# Mutating a helical minibinder against an NlpC/P60 family protein

The target, an NlpC/P60 family protein from the Terrabacteria group, possibly a single domain of it: MNVQETTNSQVSFSSKGAAIYQAALSQVGAIQDCTMLVTNALKSVGINYHDWPAGYMSLGTIVSASEAQPGDLIYYANGGMGLAHIAVYAGNGKAIHGGWLGNQTVVNSADIGSGAVYIRVK

The starting design, an 88-residue minibinder: SLRMFPRLVERFAREIEEDRDRAAAERGDLKDLIKFLKDMEKLMYDFSTEFMSGVMERGGDLSDEEYEELYQEVREEYMKKFEEILNQ

Backbone model:
């Protein structure tokens, strides 16, 4: 987490993104589905929420993939297995996924499935 | 093969993908978009559940031809449901 570390470059604090990202990353290796990963990550910023993947879109505003930052959520209409999916963007085209191969928490490509929508958590 | 079930669920998702994505893009209100996407999530979940139920009713050991026949039956029903969601 690079909060306030780059004073020479005038880097603004990501609102809640840095905490969400670190909380999601700390779960790598856990056995859980995709929504549980995101639900647990959101607790780091005081949000207690659990729903079907599309519901997490209500927690923020839509941002473009090019504007996405670590800690943004990614909703997928199809996560690559025909069912909806939710993940945490990790930057550089990577995301933290729960439910990988059924129940694994991993870092892998953000560019999976179809119907992706990026959400900046408020 | 033993992995036909998930491949056929993915096939259905791909068949509706373009129309689903177009319909999602046309919704400017976030609440309407979320409702549409939840309807789609339920559609896919119900498709998958009904398809698996059909596999199990047939003993769970289907030939590729039997998988295709079952797929087409369930697909026909769920394409109608999909079109109903699109017309909301």
């Amino acid at each position: 987490m690079n909060v306030q570390e780059t004073t020479n470059s005038q880097v603004s604090f990501s609102s809640k993104g840095a905490a969400i990202y670190q909380a999601a990353l700390s779960q790598v290796g856990a056995i859980q589905d995709c929504t549980m990963l995101v639900t647990n990550a959101l607790k780091s910023v005081g949000i207690n929420y659990h729903d079907w993947p599309a519901g997490y879109m209500s927690l923020g505003t839509i941002v473009s993939a090019s504007e996405a930052q670590p800690g943004d959520l990614i909703y997928y209409a199809n996560g690559g297995m025909g069912l909806a999916h939710i993940a945490v963007y990790a930057g550089n085209g990577k995301a933290i996924h729960g439910g990988w191969l059924g129940n694994q928490t991993v870092v892998n490509s953000a560019d999976i499935g179809s119907g992706a929508v990026y959400i900046r958590v408020k | 093969s033993l992995r036909m079930f998930p491949r056929l669920v993915e096939r259905f998702a791909r068949e509706i993908e373009e129309d689903r994505d177009r319909a999602a893009a046309e919704r400017g209100d976030l609440k309407d978009l979320i409702k549409f996407l939840k309807d789609m999530e339920k559609l896919m979940y119900d498709f998958s559940t009904e398809f698996m139920s059909g596999v199990m009713e047939r003993g769970g050991d289907l030939s590729d031809e039997e998988y295709e026949e079952l797929y087409q039956e369930v697909r026909e029903e769920y394409m109608k449901k999909f079109e109903e969601i699109l017309n909301q």

The site on the target combines a helical stretch, including Pro53, Ala54, Met57 and Ser58, with strand residues Tyr75, Ala77 and Asn78. Loops contribute Asp51, Trp52, the run from Gly80 to Ala84, and Ser114. All structures and binding outcomes here come from computation, and none has been measured.

The starting binder covers this surface with two helices. Helix 1 lies along the target's Asn78, Gly82 and Ser114, while helix 2 runs from Met57 to Trp52. On helix 2, Lys38 forms a salt bridge with the target's Asp51, and Glu41 hydrogen-bonds to the target's Tyr75 and Ala54 backbone. Each mutant is made from, and compared with, the best design so far, which we call the parent.

## 1. R3K

The predicted consequence of R3K for complex formation is a gain. Position 3 is at the start of binder helix 1, where neither arginine nor lysine keeps a steady hold on the target. Elsewhere, binder Lys42 comes to rest on the target's Trp52, while Glu10 loses its hydrogen bond to the target's Asn78 and Leu37 leaves the target's Met57. These mixed shifts do not explain the gain. The mutant becomes the parent.

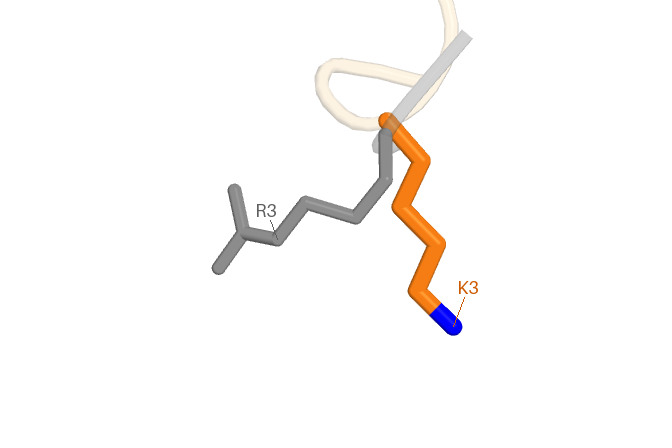
R3K, with no target residue near enough to draw; close-ups show the old side chain in gray, the new one in orange and target residues in blue. Throughout, dashed lines are the polar contacts of just the one model drawn; the text goes by what most predictions agree on, which may be fewer bonds.

## 2. M44Y

Predicted affinity is essentially unaltered by M44Y. Methionine at this helix 2 position lies against the target's Leu83, and tyrosine does likewise. Binder Glu17 also picks up a hydrogen bond to the target's Asn78. A flexible chain and an aromatic ring can both cover a leucine, and the ring apparently adds little. The parent keeps Met44.

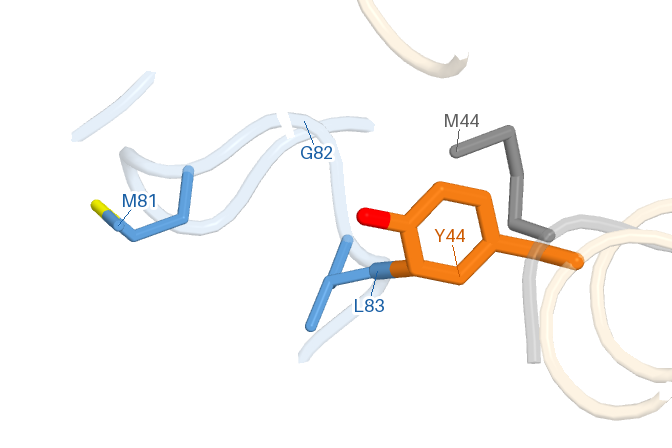
M44Y with the target's Met81, Gly82 and Leu83.

## 3. E17L and E41Q

On this prediction, E17L with E41Q would make binding much weaker. In the parent, Glu17 on helix 1 only grazes the target's Ser114. Glu41 is far more involved, sitting among the target's Trp52, Pro53, Ala54 and Ala84 and hydrogen-bonding to Tyr75 and the Ala54 backbone.

The mutant cannot be placed on the target with confidence, so there are no new contacts to read. Glutamine keeps glutamate's shape but loses the charge and trades an accepting oxygen for a donor group. That makes it a plausible cause, although the two mutations cannot be separated here. Neither is kept.

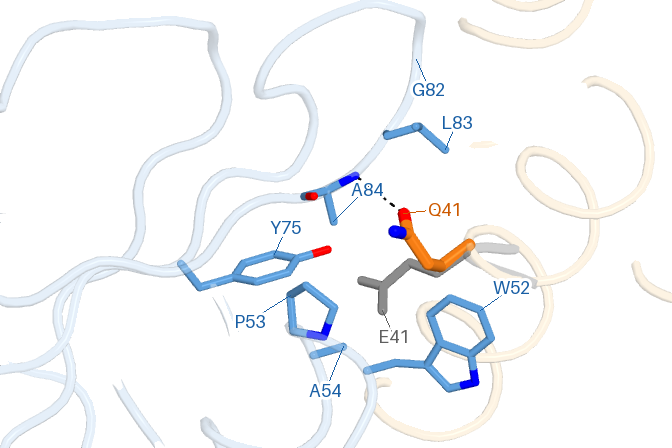
E41Q with target residues including Trp52, Pro53, Ala54, Tyr75 and Ala84.

## 4. K38N

For K38N, the model gives a loss in complex formation. Lys38 on helix 2 lies along the target's Asp51 and Trp52 and pairs with the Asp51 carboxylate. Asparagine merely brushes Trp52 and Ala54. Nearby, binder Glu41 loses its contact with the target's Pro53 and its hydrogen bond to the Ala54 backbone. New helix 1 contacts with the target's Met81 do not compensate.

A short, polar side chain may cover this patch poorly and unsettle its neighbor a helical turn away. Lys38 stays.

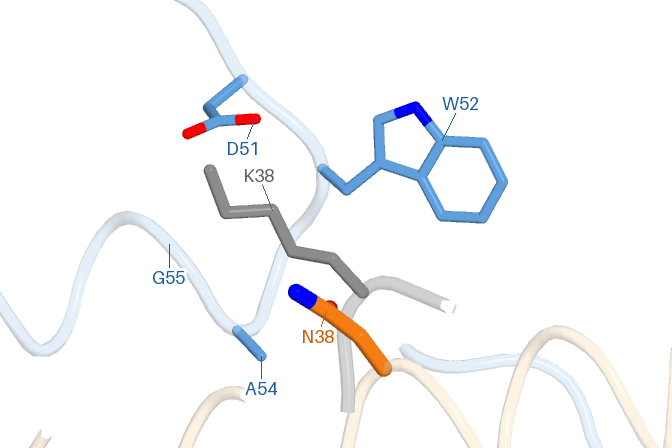
K38N with the target's Asp51, Trp52, Ala54 and Gly55.

## 5. E41S

Computed affinity is severely compromised by E41S. Serine retains contact only with the target's Trp52. The hydrogen bonds to the target's Tyr75 and Ala54 backbone disappear, as does the packing against Pro53, Ala54 and Ala84. Serine can hydrogen-bond, but it is probably too short to reach these partners. The parent is unchanged.

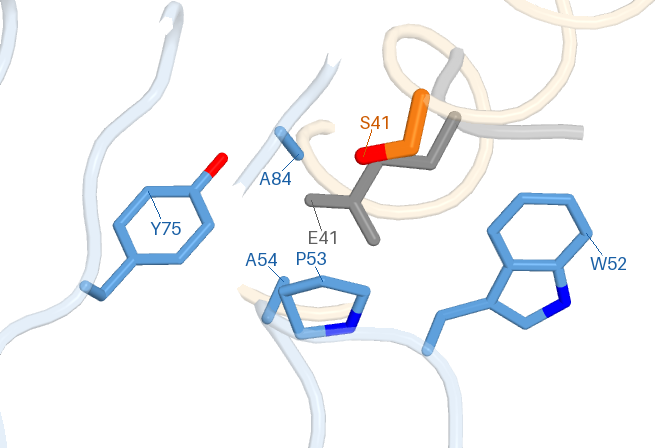
E41S with the target's Trp52, Pro53, Ala54, Tyr75 and Ala84.

## 6. E10M and S48K

Together, E10M and S48K are predicted to make binding stronger. On helix 1, Met10 rests against the target's Met81, as Glu10 does in the parent. On helix 2, Ser48 has no lasting contact, whereas Lys48 just reaches the target's Leu83.

Methionine is a more hydrophobic neighbor for Met81, and lysine's long hydrocarbon stem can lie against a leucine. Either could help, but the contact changes are small and we cannot assign the credit. Both mutations pass into the new parent.

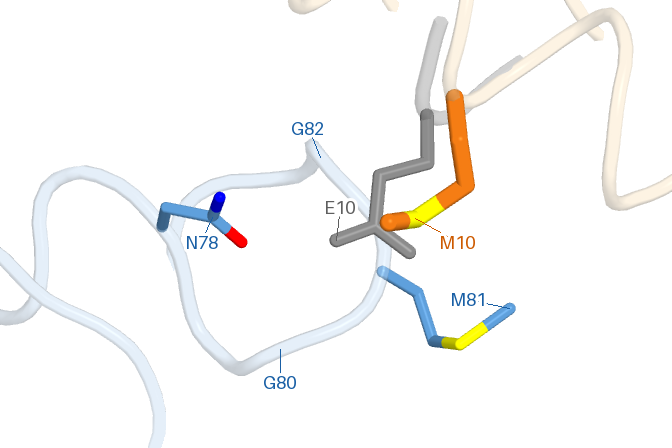
E10M with the target's Asn78, Gly80, Met81 and Gly82.

## 7. E41M

The modelled consequence of E41M is a large loss in complex formation. Methionine has roughly glutamate's reach and packs against the target's Trp52, Pro53, Leu83 and Ala84, but it makes no hydrogen bond to Tyr75 or the Ala54 backbone. Binder Met44 also comes away from the target's Leu83.

Filling the space is evidently not enough. The likely problem is that a nonpolar side chain covers polar target groups without satisfying them. The mutation is dropped.

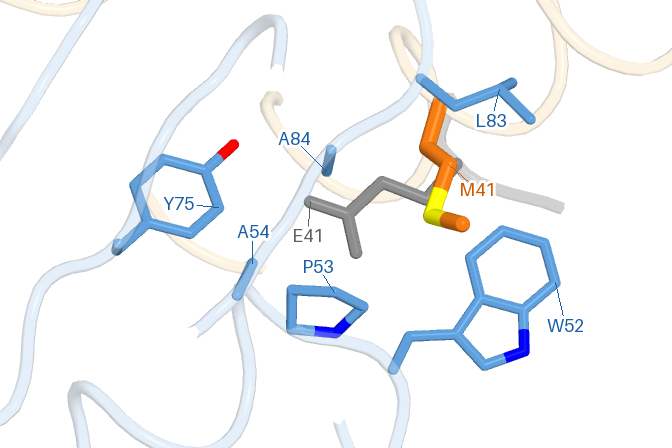
E41M with the target's Trp52, Pro53, Ala54, Tyr75, Leu83 and Ala84.

## 8. E41D

Predicted affinity is improved by E41D. Aspartate preserves the hydrogen bonds to the target's Tyr75 and Ala54 backbone. It still packs against Trp52, Pro53 and Ala84, and now lies against Tyr75 in place of Ala54. Binder Lys38 takes up contact with the target's Ala54 as Leu37 gives it up, and Lys48 settles onto the target's Leu83.

The same carboxylate on a shorter stem may let helix 2 seat more snugly, with less flexibility to lose on binding. Asp41 is carried forward.

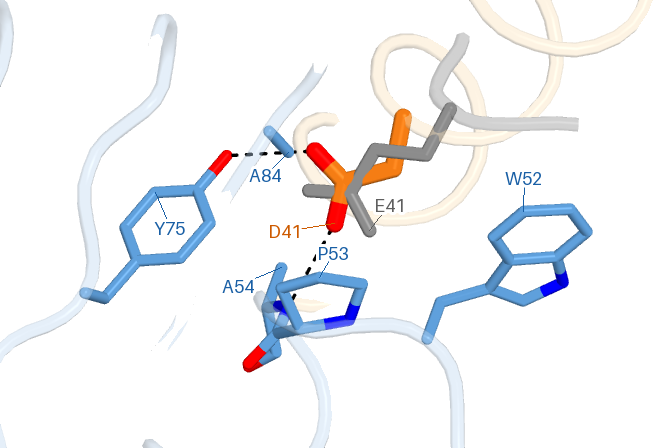
E41D with the target's Trp52, Pro53, Ala54, Tyr75 and Ala84.

## 9. P6L and D41Y

With P6L and D41Y, the prediction is for much weaker binding. Pro6 on helix 1 skims the target's Met81, and leucine has no stable contact. Tyr41 lies against the target's Trp52, Leu83 and Ala84 but lacks aspartate's hydrogen bonds to Tyr75 and the Ala54 backbone. Binder Lys38 also lifts off the target's Ala54 and Gly55.

The ring probably cannot put its hydroxyl where the carboxylate sits, although a contribution from P6L cannot be excluded. Neither mutation is retained.

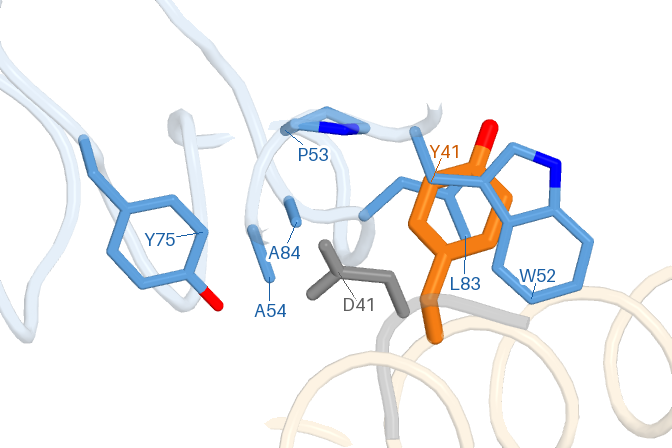
D41Y with the target's Trp52, Pro53, Ala54, Tyr75, Leu83 and Ala84.

## 10. Y45A

Y45A makes little difference to modelled complex formation. Tyr45 on helix 2 leans on the target's Trp52, and alanine still touches that residue. Neighboring aromatic rings can look important in a structure, but here a methyl group seems to suffice. With no gain, the parent keeps Tyr45.

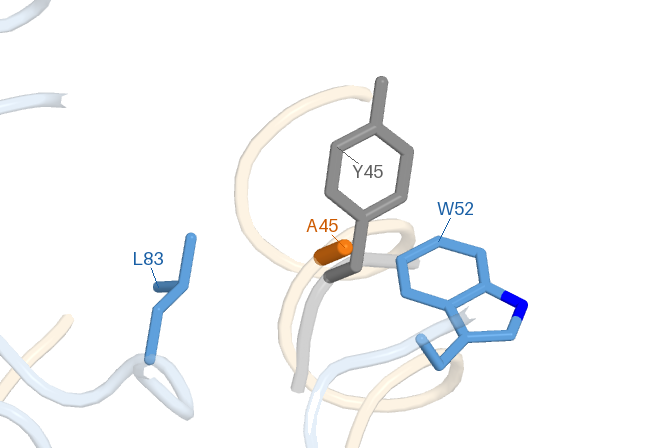
Y45A with the target's Trp52 and Leu83.

## 11. I34V and K38Y

Computed affinity is about the same with I34V and K38Y. On helix 2, the smaller Val34 holds on to the target's Met57 but loses Ser58. Tyr38 covers the same target residues as lysine, namely Asp51, Trp52, Ala54 and Gly55, and replaces the salt bridge to Asp51 with a hydrogen bond.

This suggests that a long, neutral side chain can stand in for lysine, though the two mutations could be offsetting each other. The parent stays as it is.

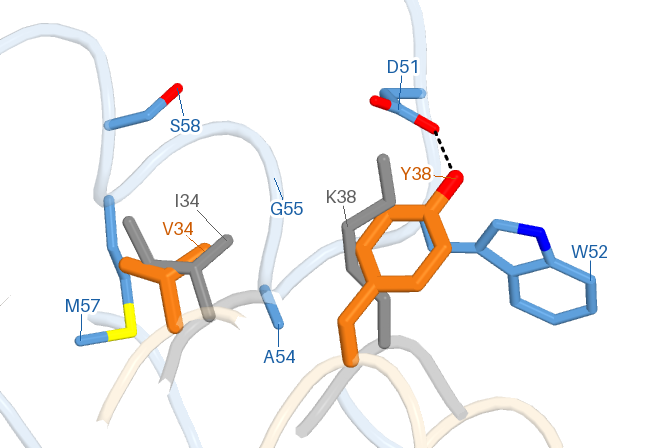
K38Y and I34V with the target's Asp51, Trp52, Ala54, Gly55, Met57 and Ser58.

## 12. L37A

On this prediction, L37A would leave binding much as it is. Leu37 on helix 2 packs against the target's Met57, while alanine makes only glancing contact with Ala54, Met57 and Tyr75. The leucine's bulk appears dispensable, perhaps because binder Ile34 also covers Met57. Leu37 remains in the parent.

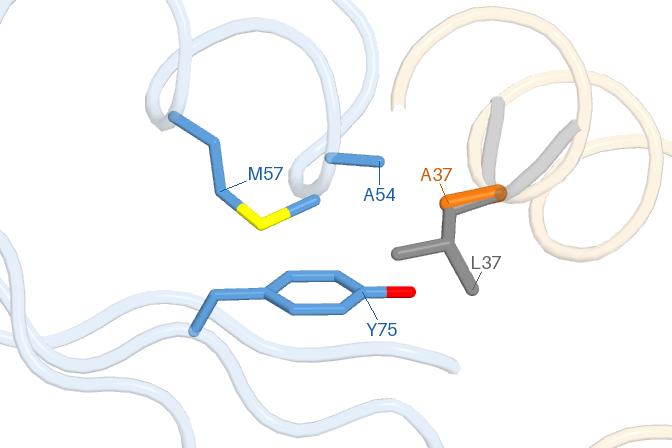
L37A with the target's Ala54, Met57 and Tyr75.

## 13. R20V

R20V brings a predicted loss in complex formation. Arg20 on helix 1 has only a light contact with the target's Ala77, and valine has no steady partner. So small a change hardly explains the result. Arginine does hydrogen-bond to the target's Ser114 in the starting design and some mutants, so its reach may matter, and branched valine is also a poorer helix former. Arg20 is retained.

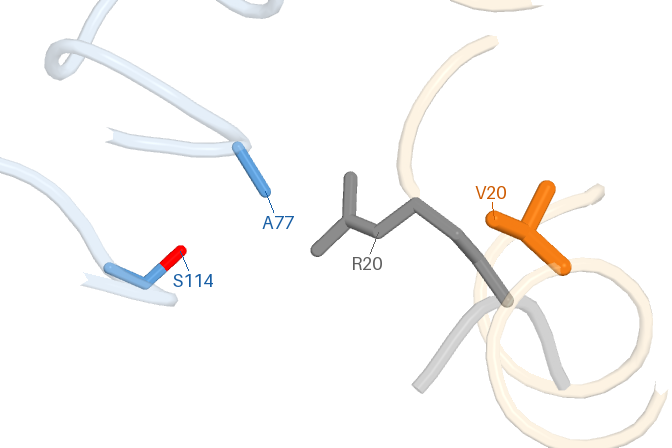
R20V with the target's Ala77 and Ser114.

## 14. D41F

Modelled affinity is badly compromised by D41F. Like tyrosine, phenylalanine rests against the target's Trp52, Leu83 and Ala84, and the hydrogen bonds to Tyr75 and the Ala54 backbone are gone. Binder Lys38 again loses the target's Ala54 and Gly55.

With no second mutation involved, this shows that an aromatic ring at 41 can alone produce a large predicted loss. The pocket seems to require a compact hydrogen-bond acceptor despite its hydrophobic rim. Asp41 stays.

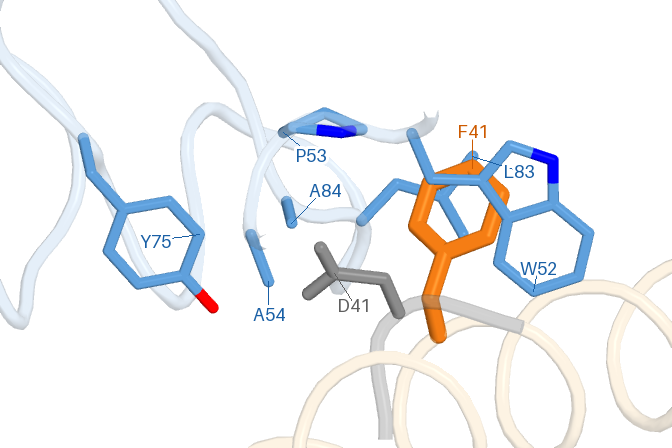
D41F with the target's Trp52, Pro53, Ala54, Tyr75, Leu83 and Ala84.

## 15. M10A

Binding is expected to be about as strong with M10A as without it. Alanine gives up the contact between binder Met10 and the target's Met81, so that packing seems to contribute little. The earlier gain from E10M with S48K may instead reflect removal of the glutamate or addition of Lys48, which this mutant cannot distinguish. The parent keeps Met10.

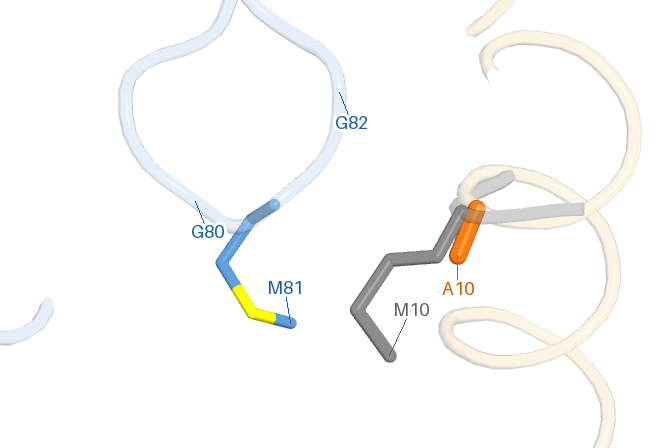
M10A with the target's Gly80, Met81 and Gly82.

## 16. K38M

For K38M, the computed effect on complex formation is negligible. Methionine stays against the target's Trp52 but loses the salt bridge to Asp51 and the packing on Asp51, Ala54 and Gly55. Binder Leu33 gains contact with the target's Met57.

The salt bridge therefore looks optional. Lysine, methionine and tyrosine all offer a longer nonpolar surface than asparagine, which may be what suits the neighborhood of Trp52. The mutation is not adopted.

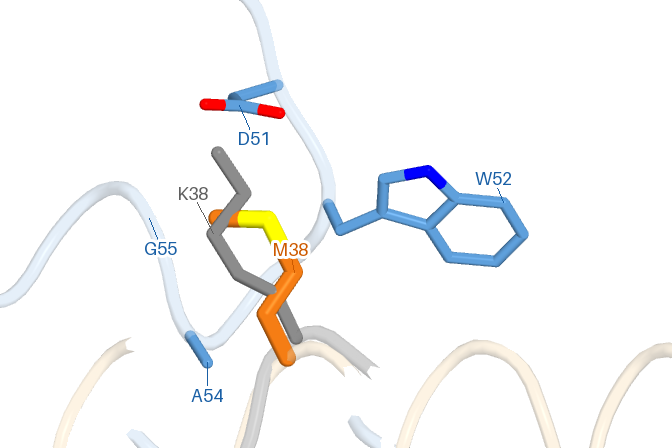
K38M with the target's Asp51, Trp52, Ala54 and Gly55.

## 17. E17D and K38N

Predicted affinity falls steeply with E17D and K38N. In this parent, Glu17 hydrogen-bonds to the target's Ser114, whereas the shorter aspartate only brushes Asn78. Asn38 keeps contact with the target's Trp52 alone, and binder Asp41 loses its own packing against that tryptophan.

K38N was already unfavorable by itself in an earlier parent. Shortening residue 17 may add to the damage, but that mutation is never tested alone. Both are discarded.

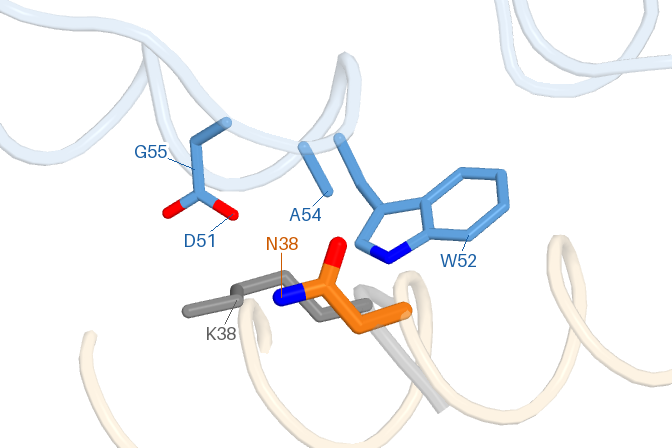
K38N with the target's Asp51, Trp52, Ala54 and Gly55.

## The final design

The best design is mutant 8, which carries R3K, E10M, E41D and S48K: SLKMFPRLVMRFAREIEEDRDRAAAERGDLKDLIKFLKDMDKLMYDFKTEFMSGVMERGGDLSDEEYEELYQEVREEYMKKFEEILNQ

It is predicted to bind far better than the starting design, and its interface is modelled with confidence.

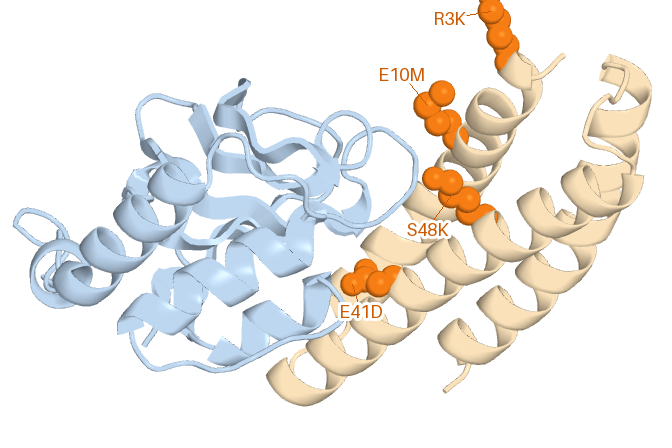
The final complex, with the target in pale blue, the binder in pale orange and side chains that differ from the start as orange spheres.

## What the target wants

Above all, the predictions favor a carboxylate at binder position 41, hydrogen-bonded to the target's Tyr75 and Ala54 backbone and enclosed by Trp52, Pro53 and Ala84. Aspartate does better than glutamate. Serine, methionine and phenylalanine should be avoided, and glutamine and tyrosine also fare very poorly, though only tested alongside other mutations.

At binder position 38, the models prefer a long side chain beside the target's Trp52. Lysine and methionine serve, as does tyrosine in combination with Val34, but asparagine does not. On helix 1, they favor arginine over valine at 20. Glu17, facing the target's Ser114, is prudent to keep, although its role is never isolated. Lys3 and the pairing of Met10 with Lys48 accompany predicted gains whose causes remain uncertain.

The surrounding packing is more forgiving. Binder positions 10, 37 and 45 each accept alanine, and 44 accepts tyrosine, with little predicted change. The designs that fare best keep the acidic side chain at 41 well seated and its polar partners on the target satisfied.